The surface that this nanobody came to cover on the Campylobacter competence protein CoiA was mostly helical, with some adjoining loop, and mixed aromatic, aliphatic and charged side chains. All structures and binding outcomes here were computed, and none was checked by experiment.

The target, possibly a single domain of the protein, was: MQNIIDEIRRYNKLKMIADDEIIPYIEMAESQIGKYAVEETSKTKAAAFYTLALLGQKLWLKIQQRANEYDESLDTFKDVKQWEEYWMDKFYKLTTKKNTSGYFYAAV

The starting nanobody was: QLQLVESGGGLVQAGGSLRLSCTASGSTYIMGWFRQGPGKEREFVAYINWYTGSTYYADSVKGRFTISRDNAKNTLYLQMNSLKSEDTAVYYCAAETPTPPPEIVWGKGTRVTVSS

Predicted starting complex, target first:
């Protein structure tokens, strides 16, 4: 758990969000990413990237409104959609060629 | 909200070819095609994973259909060759969003009729 929190903060400090606020989203991410094939050495990064996407999805307003108060730069992200796409792109690039998508997975 | 618009359907003779297009209004994780023939349930045709490049085809279309995309146009294609009467269907574009978790979005469909 703490190793994933530490990885998240390496990419974005998110000082406006306490560790105990992040933990539920890490748990949610871990429950969702199990269907994807990820090398063992990449699992901490994969969990961190997926959790970062969830944090935007769930807490964007808090992150955006308080970024300047904590001297956190979010200027590269115009909206939550761009944030989600950025972190999910990094997550998907860690998955192997095995298709593990939820809906199309069921079709295969 | 992600929207998908299909085009390219029509009437074609058996043995002929047709190319379907699907334009997406935003980013996708996986895009593909389903079809529904007269009196049948919707069935999978093909997909492409945007990030891995992986493709997959239903057995009934392998070797005849090719899925591809043009990143600059945000457009998915289905090249259908050696068409058969059993390929007659409404073809639906579908996409999974690059969100956690991915969500499925459907197009309205484009009709393909293969005549003898």
């Amino acid at each position: 758990m703490q190793n994933i929190i530490d990885e998240i903060r390496r990419y974005n400090k998110l000082k406006m969000i306490a560790d105990d606020e992040i933990i539920p989203y890490i748990e949610m991410a871990e429950s969702q990413i199990g269907k994807y094939a990820v090398e063992e050495t990449s699992k901490t990064k994969a969990a961190a990237f997926y959790t970062l996407a969830l944090l935007g999805q769930k807490l964007w307003l808090k992150i955006q409104q308080r970024a300047n108060e904590y001297d956190e730069s979010l200027d590269t992200f115009k909206d939550v959609k761009q944030w989600e796409e950025y972190w999910m792109d990094k997550f998907y690039k860690l998955t192997t060629k095995k298709n593990t998508s939820g809906y199309f997975y069921a079709a295969v | 909200q992600l929207q998908l618009v299909e085009s390219g359907g029509g009437l074609v003779q058996a043995g002929g070819s047709l190319r379907l297009s699907c334009t997406a209004s935003g980013s996708t994780y996986i895009m593909g095609w389903f079809r529904q023939g007269p009196g049948k349930e919707r069935e999978f045709v093909a997909y492409i994973n945007w990030y891995t490049g992986s493709t997959y085809y239903a057995d009934s279309v392998k070797g005849r259909f090719t899925i591809s995309r043009d990143n600059a146009k945000n457009t998915l294609y289905l090249q259908m060759n050696s068409l058969k009467s059993e390929d007659t269907a409404v073809y639906y574009c579908a996409a999974e969003t690059p969100t956690p978790p991915p969500e499925i979005v459907w197009g309205k469909g484009t009709r393909v009729t293969v005549s003898s």

Residues were numbered sequentially along each chain, not by an antibody scheme. Each design was made from the template, meaning the best design up to that point.

The first design combined Y29I and T99H. The starting nanobody could not be placed reliably on the target, so neither old residue had known partners. The binder with these swaps was predicted to underperform the template. It had no dependable placement either, which left the decline unexplained.

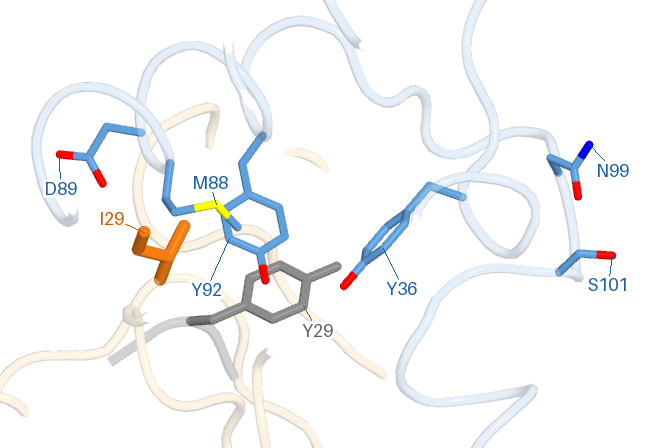
Y29I is shown near target Tyr36, Met88, Asp89 and Tyr92, with the old side chain gray, the new one orange and target residues blue. Dashes in these pictures mark polar contacts in a single prediction; the description keeps to bonds found in a majority of the models.

P98R replaced a proline in the binder's CDR3 loop, again with no contacts to go on. Compared with the template, it was predicted to enhance affinity, and it was carried forward. The complex now took a definite shape, with binder Arg98 lying against target Glu85 and forming salt bridges to both Glu85 and Asp89. These acids sat a helical turn apart, and a long cationic side chain spanning them probably anchored the loop.

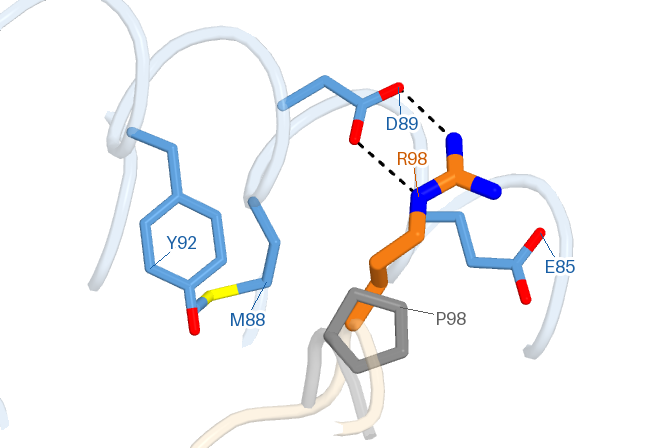
P98R is shown with target Glu85, Met88, Asp89 and Tyr92.

R98V exchanged that bridging arginine, while E103R changed a binder residue with no consistent partner. The computed call was binding sharply down. The binder no longer docked convincingly. Loss of the salt bridges was the likely cause, although the two swaps were not separated.

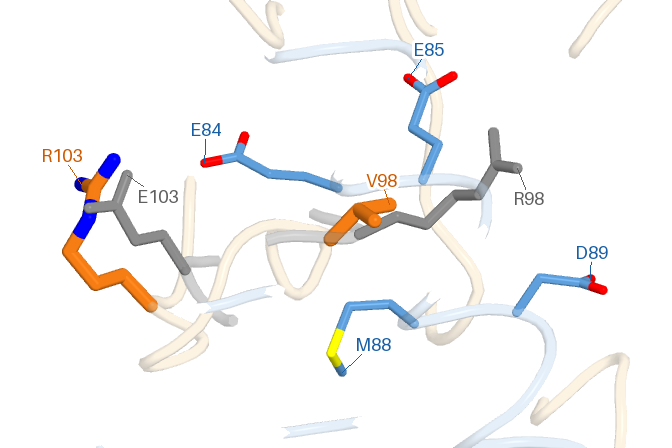
R98V and E103R are shown with target Glu84, Glu85, Met88 and Asp89.

P101W replaced a CDR3 proline that rested on target Gln32. This binder fell short of the template in the prediction. The tryptophan reached target Met28 and Leu54, and some contacts formed elsewhere, but binder Ile30 lost its packing on target Tyr92 and binder Glu96 its hydrogen bond to it. Accommodating the indole may have shifted the loop at their expense.

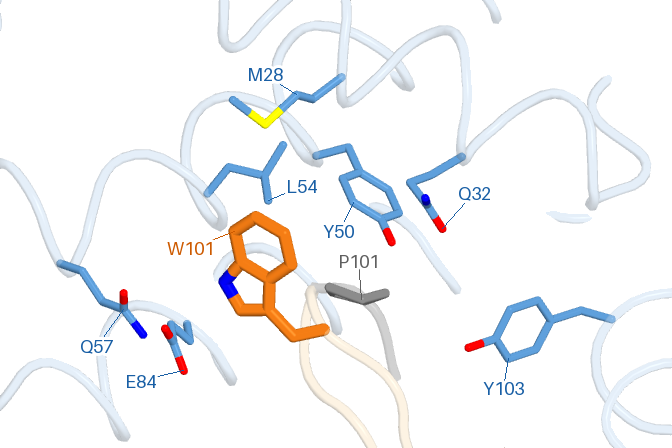
P101W is shown among target Met28, Gln32, Tyr50 and Leu54.

E96V removed a binder glutamate that hydrogen-bonded to target Tyr92 and lay against target Tyr103 and Phe104. It was predicted to reduce affinity greatly. No credible complex remained, plausibly because valine had neither the reach nor the carboxylate to accept that bond.

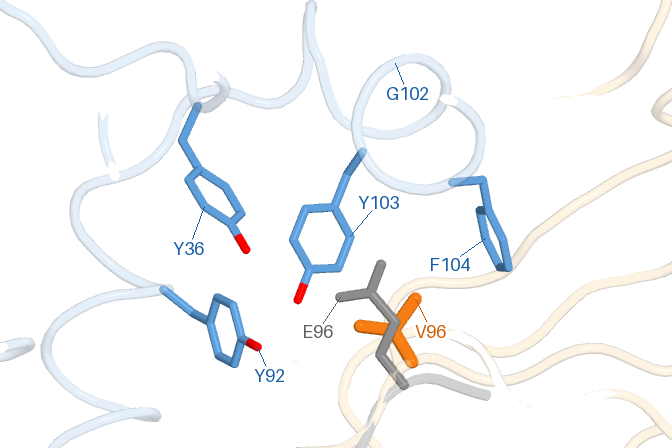
E96V is shown with target Tyr36, Tyr92, Tyr103 and Phe104.

S54R changed a CDR2 serine that touched target Lys97 and hydrogen-bonded to its backbone. Modelled binding was flat, and the template stayed. The arginine only grazed target Thr96, while binder Tyr56 settled against target Lys97, perhaps offsetting the loss.

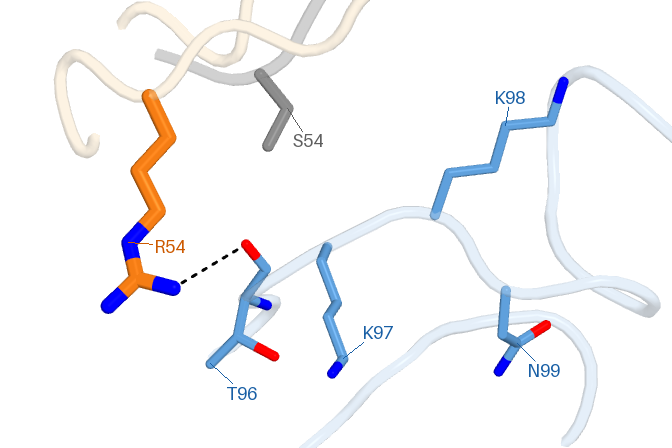
S54R is shown beside target Thr96, Lys97 and Lys98.

I104L altered a residue late in CDR3 that leaned on target Tyr103. This binder was predicted to outbind the template and took its place. Leucine touched both Tyr103 and Phe104 of the target, suggesting that branching farther from the backbone suited the aromatic pair. Binder Tyr56 also met target Lys98, and binder Glu96 gained a hydrogen bond to target Ser101.

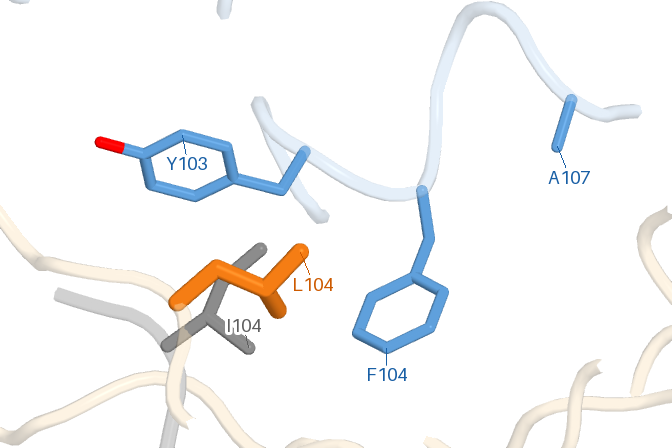
I104L is shown with target Tyr103, Phe104 and Ala107.

Y29G, Y51F and T99F came together. Binder Tyr29 had no regular partner, Tyr51 hydrogen-bonded to target Asp89 while lying across Asp89, Tyr92 and Lys93, and binder Thr99 brushed target Glu84 and Met88. The set was predicted to enhance affinity and became the template. Binder Phe51 kept the packing without the bond, Phe99 sat against target Glu84, and Gly29 skimmed target Tyr92. Among other shifts, binder Asn49 gained a hydrogen bond to the backbone of target Tyr92. The fit may have become closer overall, but no single swap could be credited.

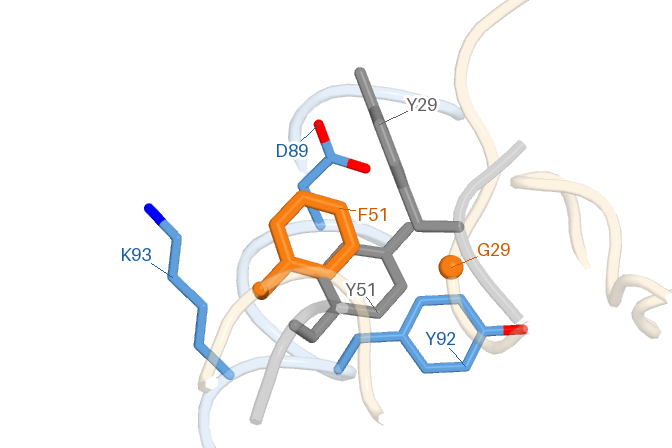
Y51F and Y29G are shown with target Asp89, Tyr92 and Lys93.

T52N and S54I changed CDR2, where the threonine touched target Lys93 and the serine by now had no lasting contact. The computed call was binding up, and both swaps entered the template. Binder Asn52 hydrogen-bonded to the backbone of target Lys93 and Thr95, and Ile54 nestled against target Thr96. The pair seemed to suit the end of the helix, where backbone groups were available to an amide, though their separate shares were unknown.

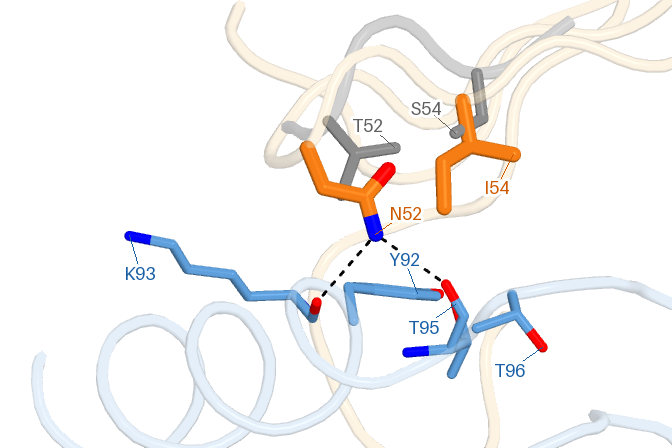
T52N and S54I are shown with target Lys93, Thr95 and Thr96.

F51Y and R98I altered the ring lying on target Asp89, Tyr92 and Lys93 and the arginine paired with target Glu85 and Asp89. This binder was predicted to underperform the template by a wide margin. Isoleucine touched target Glu85 and Tyr92 but could form no salt bridge, and the tyrosine lacked the contact with target Lys93. Nonpolar packing was probably a poor substitute for charge pairing, although this design alone could not assign the blame.

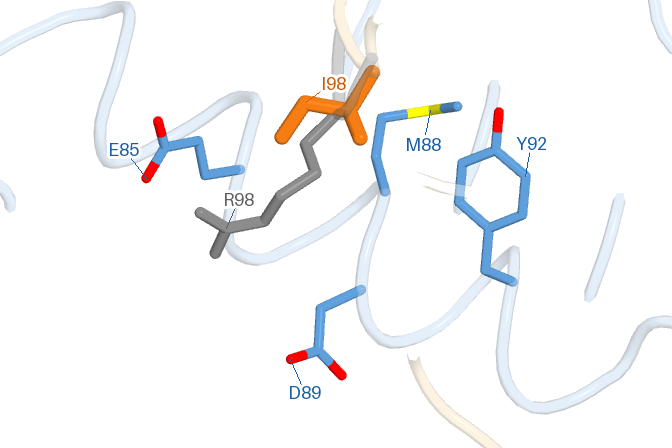
R98I is shown with target Glu85, Met88, Asp89 and Tyr92.

The next design carried N49Y, P101I and P102W. Binder Asn49 had hydrogen-bonded to target Thr95 and the Tyr92 backbone, Pro101 had lightly touched target Gln32 and Tyr50, and Pro102 had rested on target Tyr50 and Met88. The swaps were expected to reduce affinity severely. No trustworthy arrangement emerged. Larger side chains may have crowded the interface, but their individual effects were unresolved.

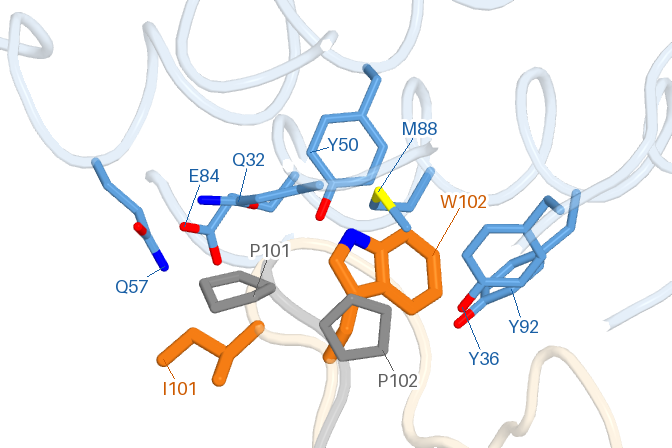
P102W and P101I are laid onto the template's pose near target Gln32, Tyr50 and Met88.

N49V, Y56D and R98Y replaced the same asparagine, a tyrosine lying along target Lys97, and the arginine bridging target Glu85 and Asp89. Predicted binding was steeply down. The binder could not be positioned with any certainty, possibly because it had given up hydrogen bonds, packing and salt bridges all at once.

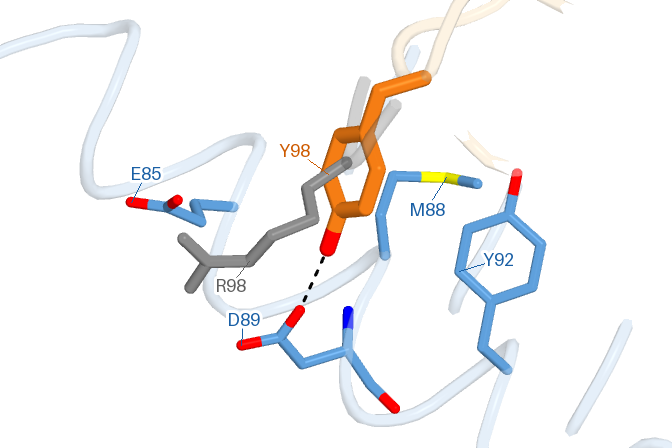
R98Y is shown with target Glu85, Met88, Asp89 and Tyr92.

P100V changed a CDR3 proline enclosed by target Tyr50, Ala53, Leu54, Glu84 and Met88, with its backbone hydrogen-bonded to target Gln57. This binder trailed far behind the template in the prediction. Valine kept the same neighbours, but the backbone bond disappeared, as did the contact of binder Phe99 with target Glu84. The proline ring probably set a loop shape that valine could not hold.

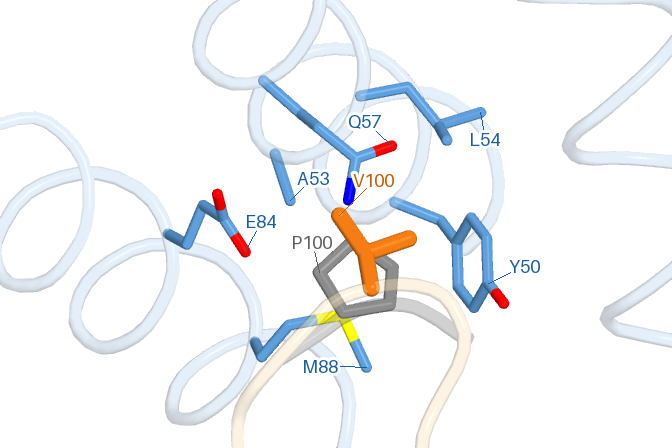
P100V is shown among target Tyr50, Leu54, Gln57, Glu84 and Met88.

I30L altered a CDR1 residue seated against target Tyr36 and Tyr92. It was predicted to preserve affinity and was not adopted. Leucine kept both contacts and added target Phe104. Elsewhere, new hydrogen bonds appeared while others vanished, along with the salt bridge to target Glu85, so gains and losses may have cancelled.

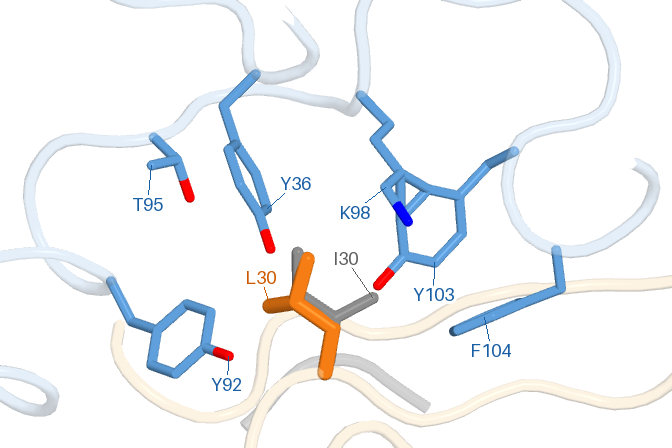
I30L is shown with target Tyr36, Tyr92 and Phe104.

P101Y replaced the proline that only skimmed target Gln32 and Tyr50. The computed call was binding far down, and no reliable complex was obtained. Such light contacts did not explain so large a loss. Since every design lacking this proline had fared worse, its role was probably to shape the loop.

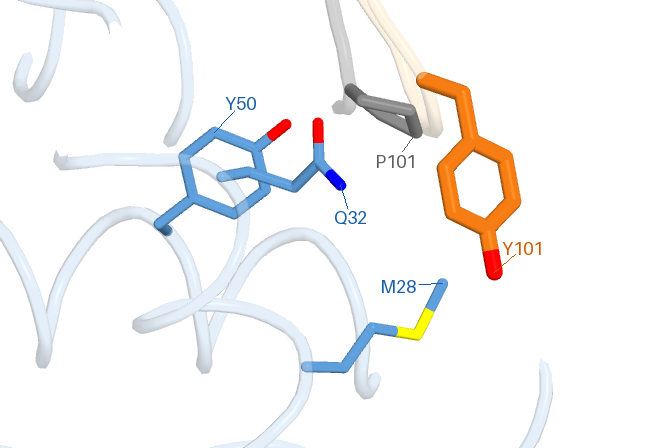
P101Y is shown with target Met28, Gln32 and Tyr50.

F51Y, on its own, added a hydroxyl to the ring covering target Asp89, Tyr92 and Lys93. This binder matched the template in predicted binding, and the phenylalanine stayed. Tyrosine kept the packing and regained the hydrogen bond to target Asp89, while binder Ile30 lost touch with target Tyr36. This neutral result pointed to R98I as the main cause of the large drop when the two were paired.

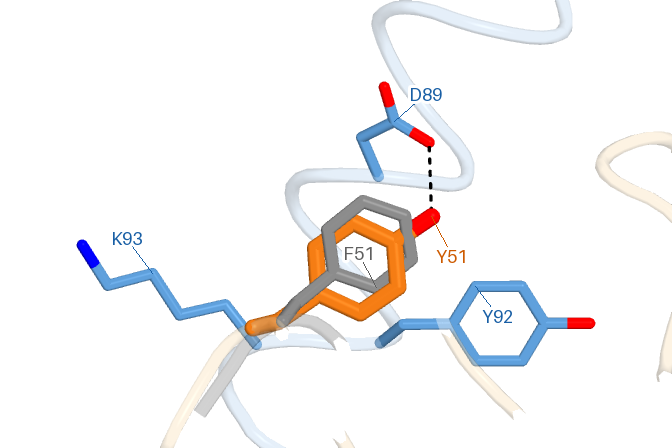
F51Y is shown with target Asp89, Tyr92 and Lys93.

The best design overall carried Y29G, Y51F, T52N, S54I, P98R, T99F and I104L. It had a confidently modelled interface and was predicted to bind far better than the start.

Its sequence was: QLQLVESGGGLVQAGGSLRLSCTASGSTGIMGWFRQGPGKEREFVAYINWFNGITYYADSVKGRFTISRDNAKNTLYLQMNSLKSEDTAVYYCAAETRFPPPELVWGKGTRVTVSS

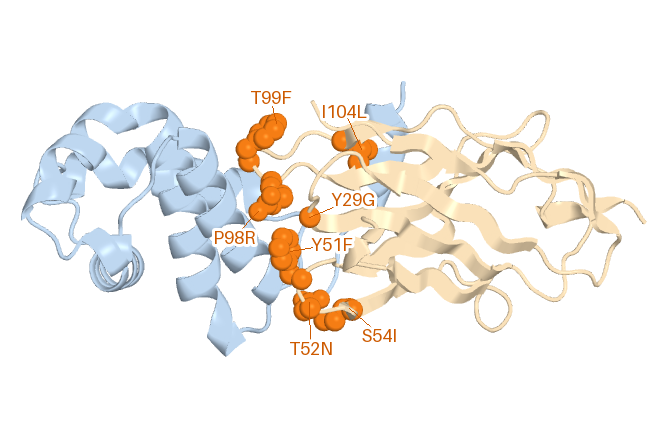
The final complex is shown with the target pale blue, the binder pale orange and the side chains that differ from the start as orange spheres.

The predictions favored, most clearly, arginine at binder position 98 to pair with target Glu85 and Asp89, and glutamate at 96 to hydrogen-bond to target Tyr36 and Tyr92. They also favored proline at binder positions 100 and 101, probably to hold CDR3 against the patch around target Tyr50 and Met88. Binder Pro102 shared that patch but was never changed alone. Leucine was preferred at binder position 104, although its contacts did not persist in the final model.

Elsewhere on the binder, position 51 accepted phenylalanine or tyrosine and position 30 isoleucine or leucine, all against target Tyr92. Asparagines at binder positions 49 and 52 and isoleucine at 54 suited the target stretch from Tyr92 to Thr96, on the evidence of combined swaps. The predictions argued against trading the binder's charges at 96 and 98 for hydrophobic side chains, and against replacing its CDR3 prolines, even with residues that offered more surface to pack.